# Editing a minibinder against DNA polymerase III subunit epsilon

The target is Youngiibacter DNA polymerase III subunit epsilon, or one domain of it: METRIIKEYTVIDVETPNAKNDSICSIALLRVKEGKVVSKEYHLVDPEDYFDQFNVRLHGISKTMVKGSPSFSELWRRIGHHFNDGIIVAHNATFDLNVLAKSLRRSNLDVPDFRYVCTYRLSKAVNMGLRRHGLSYVCEYYGIGLEDHHNALCDAVACQEVFARINRSRPVTYADISVSSFSRG

The starting binder has 65 residues in three helices: NEDVEAILDDFDFSLPEARKLIRDVERELKKLKKKPPTKENREVYKYLKEMLKGLKIYVYEIENQ

Folding the sequences together gives this model.
Amino acid sequence: METRIIKEYTVIDVETPNAKNDSICSIALLRVKEGKVVSKEYHLVDPEDYFDQFNVRLHGISKTMVKGSPSFSELWRRIGHHFNDGIIVAHNATFDLNVLAKSLRRSNLDVPDFRYVCTYRLSKAVNMGLRRHGLSYVCEYYGIGLEDHHNALCDAVACQEVFARINRSRPVTYADISVSSFSRG
Amino acid sequence: NEDVEAILDDFDFSLPEARKLIRDVERELKKLKKKPPTKENREVYKYLKEMLKGLKIYVYEIENQ
Repeated sequence: METRIIKEYTVIDVETPNAKNDSICSIALLRVKEGKVVSKEYHLVDPEDYFDQFNVRLHGISKTMVKGSPSFSELWRRIGHHFNDGIIVAHNATFDLNVLAKSLRRSNLDVPDFRYVCTYRLSKAVNMGLRRHGLSYVCEYYGIGLEDHHNALCDAVACQEVFARINRSRPVTYADISVSSFSRG
Repeated sequence: NEDVEAILDDFDFSLPEARKLIRDVERELKKLKKKPPTKENREVYKYLKEMLKGLKIYVYEIENQ
């Protein structure tokens, strides 16, 4: 079992425009080194696709808001390096990464073997008395403030704080890393 | 579906808002029934059916706590 503690990673969060889950309308990326956020990125994305009212009601991003934003393929040129060799952290990471994998395939781009850790799954493993493990509930459990929930940047910041709290009490190591390109999903 | 389960577990909507979300999903399912049963459409249908089931459980639990 690998015992090295993870000290460098990128926290992400995405929002989607529709239930196909093969495109994104926003993404946040927080690069973390030695427990400190060293950069924050937030991007609106033109998914080049329709917006379902369910999704707009959930996160507040509409088709008019993304006009003039880069397409996914344009944005990936700038941000893809975070995913190629780095470790990704997200709350419910399999959702975000599967959406990214589908978005990459839709754009005829190579899908990396994502290396990731999911804070939703970590919380279920370590906070066994907690009934719900959604980001807002885990934040409340740890006393972490969560402003503007369902905004990708705010949620990514909260996710980093959740990761840090779990890591303090139960160190997150390379043994906790999952690897997948989500080729079937 | 773990992804749907995790999404629903993060819900903090009021009853009126949750009911609006249910109506949104029901509307999309109705539209999907009229589309060809492609692999993509079947996957979307399955996803929305699971979301709808979870939303209804969410509402039921609030109403009966």

The site includes a target helix bearing Phe54, Arg57 and Leu58, a stretch from Arg132 to Tyr137, and a loop around Ala19. Every structure and outcome here comes from computation, with nothing measured in a lab.

## 1. L8F+L48R

Problem: Binder Leu8, in helix 1, hydrogen-bonds through its backbone to target Arg132. Leu48, in helix 3, rests on target Ala19. What does L8F+L48R do?

Solution: Predicted binding is reduced, so the start remains the running best. Arg48 reaches target Asp52 and Phe54, but Phe8 has no stable partner. Lost contacts may outweigh the new salt bridge.

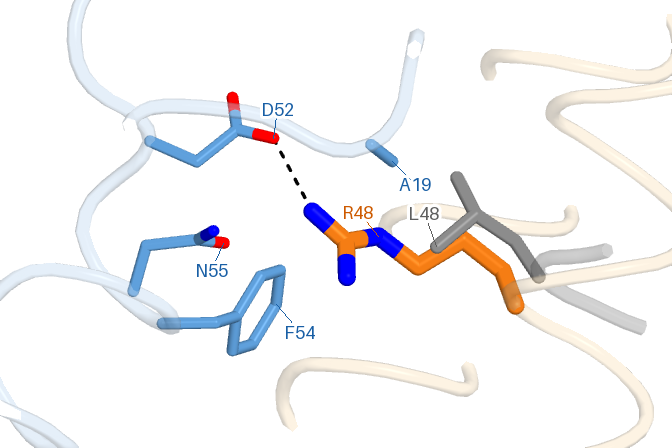
L48R near target Ala19, Asp52 and Phe54, with the old side chain gray, the new one orange and target residues blue. In every panel, a dashed line is a polar contact in that particular model; the text follows the consensus of the predictions, so the two can differ.

## 2. I7Y+Y47S+L55M

Problem: Binder Ile7 lies against target Phe95. In helix 3, Tyr47 meets target Ala19 and Leu55 grazes target Phe54. How does I7Y+Y47S+L55M fare?

Solution: Predicted binding is greatly reduced. The mutant cannot be placed reliably, so contacts offer no explanation.

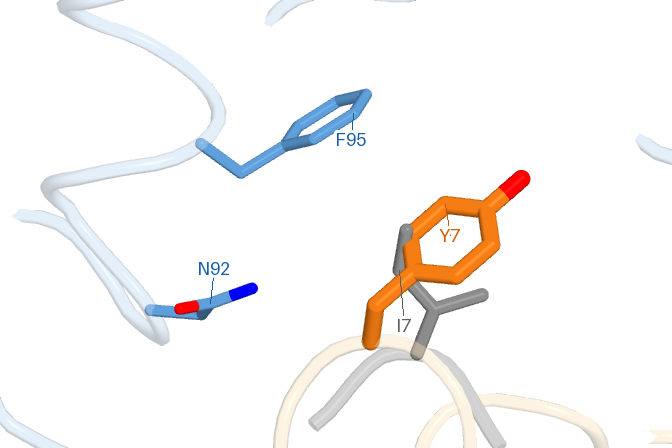
I7Y beside target Asn92 and Phe95.

## 3. A6M+L21F

Problem: Binder Ala6, in helix 1, touches target Asn92 and Tyr120. Leu21, in helix 2, touches target Phe54 and Arg57. What follows from A6M+L21F?

Solution: Predicted binding is improved, and both edits carry forward. Met6 adds target His91 and Gly134, while Phe21 keeps leucine's partners. The binder shifts, and its Asp9 now hydrogen-bonds to target Leu135, Ser136 and His149. Either larger side chain may fill the interface better.

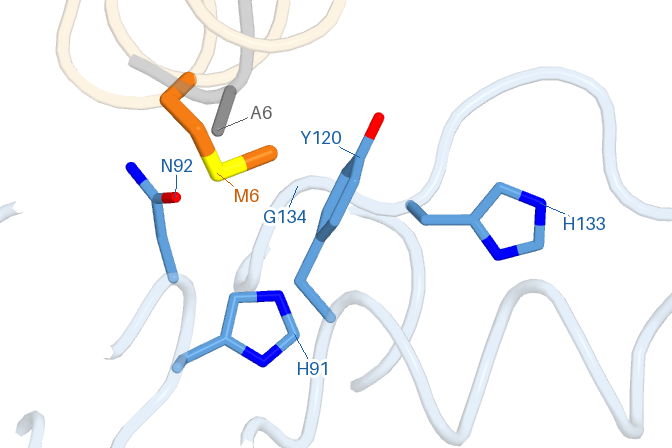
A6M among target His91, Asn92, Tyr120 and Gly134.

## 4. D9M+F13Y

Problem: Binder Asp9 holds those hydrogen bonds, while loop residue Phe13 sits on target Phe54, Arg57 and Leu58. What happens with D9M+F13Y?

Solution: This mutant's predicted binding is sharply reduced. The binder moves, Met9 touches only target Arg132, and Tyr13 keeps only target Leu58, adding a hydrogen bond to its backbone. Losing aspartate's polar network probably contributes.

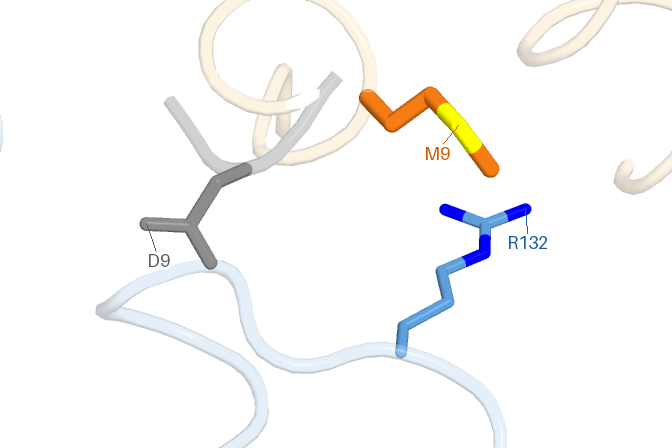
D9M near target Arg132, with the old binder overlaid on the new pose.

## 5. D9L+E40Q

Problem: Binder Asp9 bonds to the backbone of target Leu135 and Ser136, whereas Glu40, in helix 3, has no lasting contact. What about D9L+E40Q?

Solution: Predicted binding is greatly reduced, and no dependable pose emerges. Leucine resembles aspartate in size, but its side chain cannot accept hydrogen bonds, a likely cause.

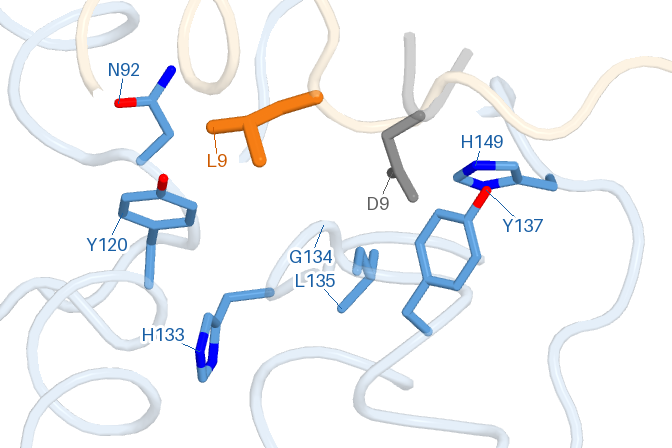
D9L beside target Gly134, Leu135 and His149.

## 6. L8Q+F13Y+K39E

Problem: Binder Leu8 brushes target Arg132, Phe13 covers the target's Phe54 helix, and Lys39, in helix 3, leans on target Arg184. Where does L8Q+F13Y+K39E lead?

Solution: It leaves predicted binding much reduced. In a shifted pose, Gln8 has no firm contact, Tyr13 retains only target Leu58, and Glu39 hardly reaches target Arg184. Both Tyr13 mutants move, suggesting the added hydroxyl fits poorly, though neither isolates it.

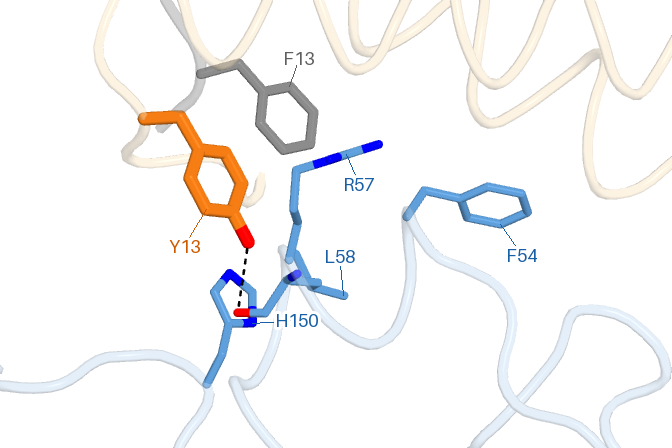
F13Y against target Phe54, Arg57 and Leu58.

## 7. E28R+K39R+M51R

Problem: Binder Glu28, in helix 2, lacks a stable partner. In helix 3, Lys39 touches target Arg184 and Met51 touches target Phe54. What does E28R+K39R+M51R change?

Solution: Predicted binding is improved, making this the running best. Arg28 forms a salt bridge with target Asp52, Arg39 hydrogen-bonds to target Arg184's backbone, and Arg51 stays on target Phe54. Reversing the charge beside an aspartate plausibly helps, but any of the edits could contribute.

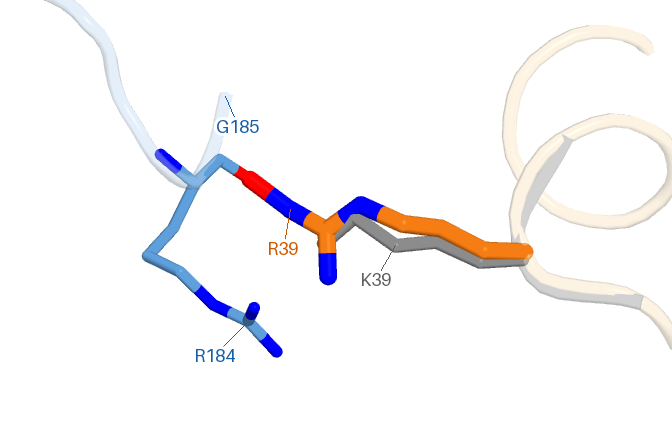
K39R beside target Arg184 and Gly185.

## 8. D10E+F21Y

Problem: Binder Asp10, in helix 1, contacts target Leu58 and His150, and binder Phe21 lies on target Phe54 and Arg57. How does D10E+F21Y compare?

Solution: Predicted binding is essentially unchanged, and neither edit is kept. Both new residues retain the old partners, suggesting room for these conservative changes.

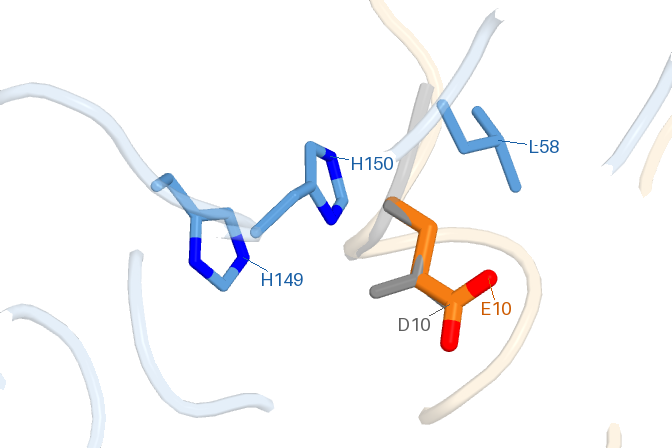
D10E near target Leu58, His149 and His150.

## 9. D9F+R28Y

Problem: Binder Asp9 bonds to target Leu135, Ser136 and His149, while binder Arg28 pairs with target Asp52. What do aromatic rings do in D9F+R28Y?

Solution: They leave predicted binding greatly reduced, without a trustworthy pose. Neither ring is charged, so the hydrogen-bond network and salt bridge are probably both lost.

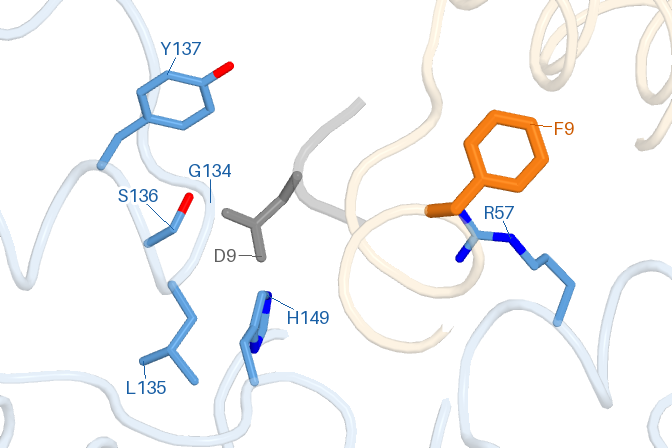
D9F overlaid on the earlier pose, near target Leu135, Ser136 and His149.

## 10. F13N+K20V+L48P

Problem: Binder Phe13 covers the target's Phe54 helix, binder Lys20 hydrogen-bonds to target Gln53, and binder Leu48 meets target Ala19. What comes of F13N+K20V+L48P?

Solution: Predicted binding is steeply reduced, and the binder's placement is uncertain. Asparagine offers little nonpolar surface, and proline may disrupt helix 3.

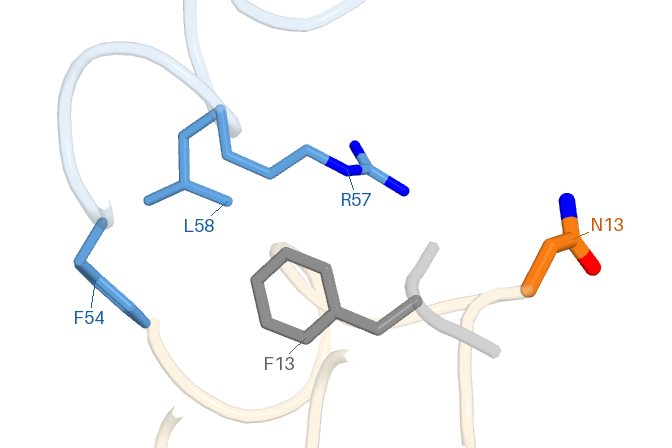
F13N overlaid on the earlier pose, near target Phe54, Arg57 and Leu58.

## 11. D9E+E17L+E40K

Problem: Binder Asp9 bonds around target Ser136. Glu17, in helix 2, pairs with target Arg57, and binder Glu40 now sits near the like-charged target Asp22. What does D9E+E17L+E40K bring?

Solution: Predicted binding is greatly reduced, with no reliable pose. Glutamate may be too long for aspartate's hydrogen bonds, though removing Glu17's salt bridge could also be responsible.

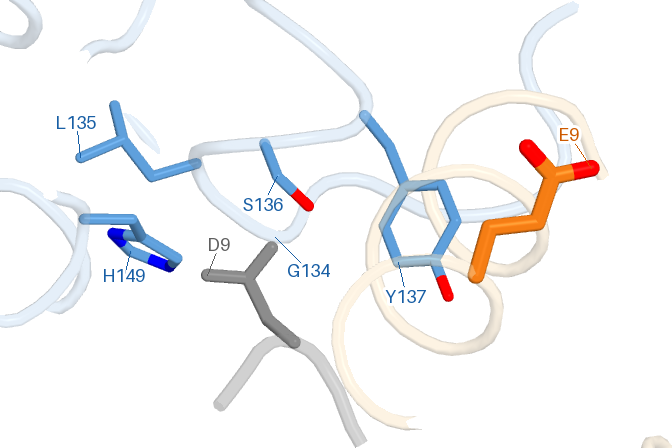
D9E overlaid on the earlier pose, near target Leu135, Ser136 and His149.

## 12. F13L+Y47H+R51G

Problem: Binder Phe13 and Arg51 both touch target Phe54, while binder Tyr47 rests on target Ala19 and Asn21. How does F13L+Y47H+R51G behave?

Solution: Its predicted binding is heavily reduced, and no clear pose appears. All three side chains shrink, probably costing packing, and glycine may loosen helix 3.

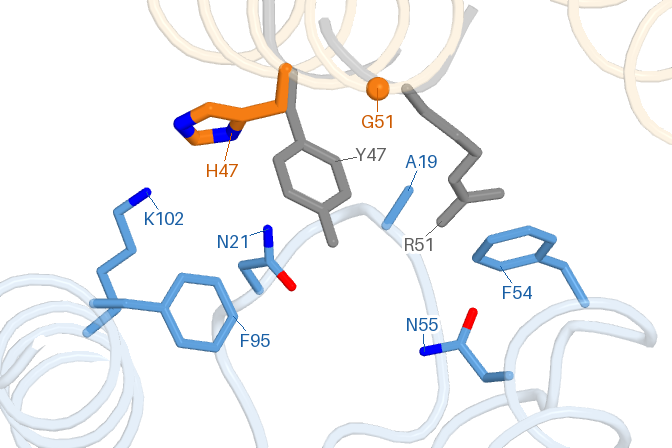
Y47H+R51G overlaid on the earlier pose, near target Ala19, Asn21 and Phe54.

## 13. F11L+E40D+V44T

Problem: Binder loop residue Phe11 touches target Phe54. In helix 3, Glu40 lies near target Asp22, and Val44 meets target Ala19 and Lys20. What results from F11L+E40D+V44T?

Solution: Predicted binding is improved, and all three edits join the running best. Leu11 keeps target Phe54, Thr44 keeps target Ala19, and the shorter Asp40 makes no lasting contact, perhaps easing repulsion. Binder Glu2 and Asp3 also gain contacts with target Asn92, so the credit is hard to assign.

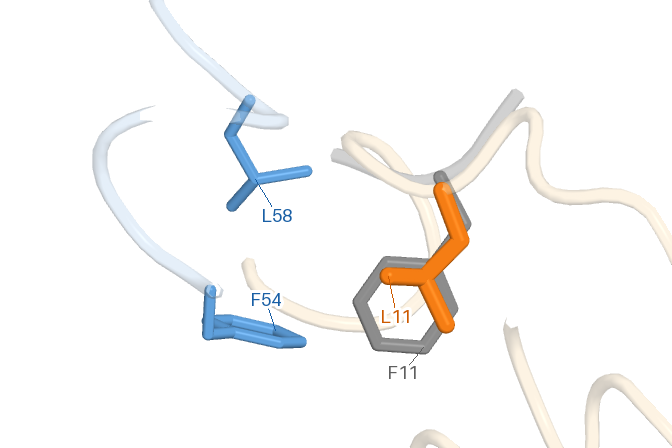
F11L beside target Phe54 and Leu58.

## 14. D12S+F13V+E43V

Problem: Binder Asp12 forms a salt bridge with target Arg57, which neighboring Phe13 also touches. Glu43, in helix 3, pairs with target Lys102. What is the effect of D12S+F13V+E43V?

Solution: Predicted binding is greatly reduced, leaving the pose unresolved. Removing the acids rules out those salt bridges, and valine probably covers less than the ring does.

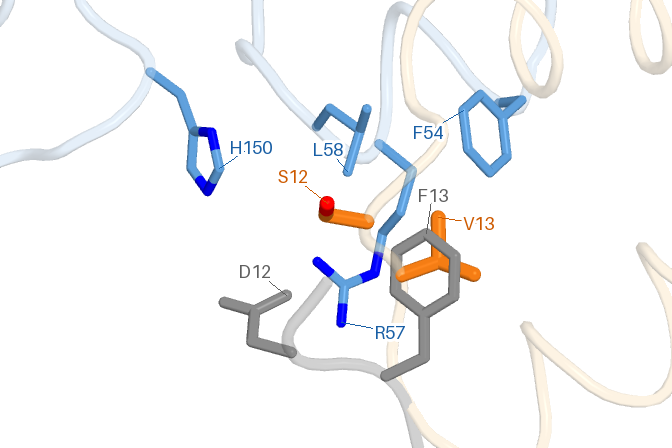
D12S+F13V overlaid on the earlier pose, near target Phe54, Arg57 and Leu58.

## 15. M6H+F13W+E61Q

Problem: Binder Met6 nestles against target His91 and Asn92, and Phe13 covers the target's Phe54 helix. Glu61, in helix 3, pairs with target Arg132. How does M6H+F13W+E61Q do?

Solution: Predicted binding is reduced, and the running best stands. Trp13 keeps phenylalanine's partners, but His6 only skims target Asn92 and His150, and Gln61 loses the salt bridge. Those losses may explain the drop.

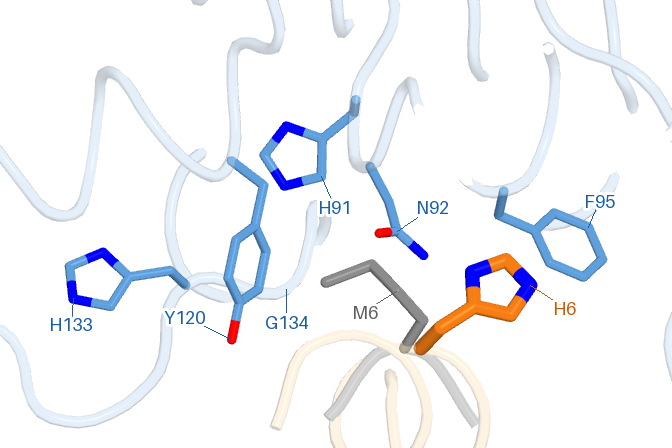
M6H among target His91, Asn92 and Tyr120.

## The final design and what the target wants

Mutant 13 is the overall best, with predicted binding greatly improved over the start. It carries A6M+F11L+L21F+E28R+K39R+E40D+V44T+M51R.

Its sequence is: NEDVEMILDDLDFSLPEARKFIRDVERRLKKLKKKPPTRDNRETYKYLKERLKGLKIYVYEIENQ

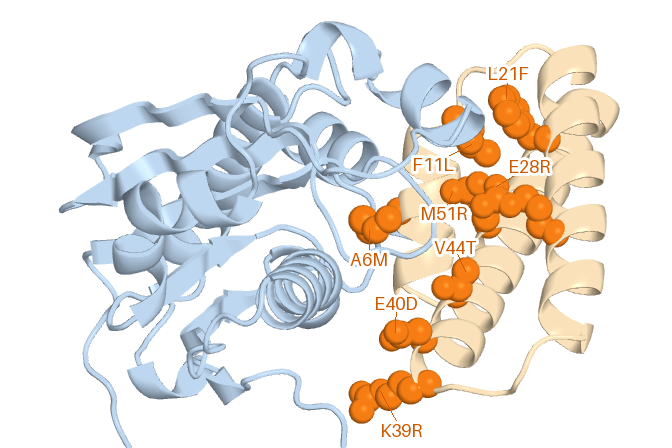
The final complex, with the target pale blue, the binder pale orange and side chains that differ from the start as orange spheres.

Because edits always come in groups, preferences at single positions are inferences. The predictions favor a short acid at binder position 9, hydrogen-bonding to target Leu135, Ser136 and His149. They also favor phenylalanine at binder position 13, covering target Phe54, Arg57 and Leu58. Every mutant replacing either fares worse.

Around these, the favored binder has methionine at 6 against target His91 and Asn92, with leucine at 11 and an aromatic ring at 21 on target Phe54. Its charges complement the site: in the final model, arginines at 28 and 51 pair with target Asp52, acids at 12 and 17 with target Arg57, and glutamates at 43 and 61 with target Lys102 and Arg132, respectively.

The predictions argue against nonpolar or longer side chains at binder position 9, smaller side chains or tyrosine at 13, and stripping away salt bridges. More tentatively, they disfavor shrinking binder Tyr47 or putting proline or glycine into the contact face of helix 3.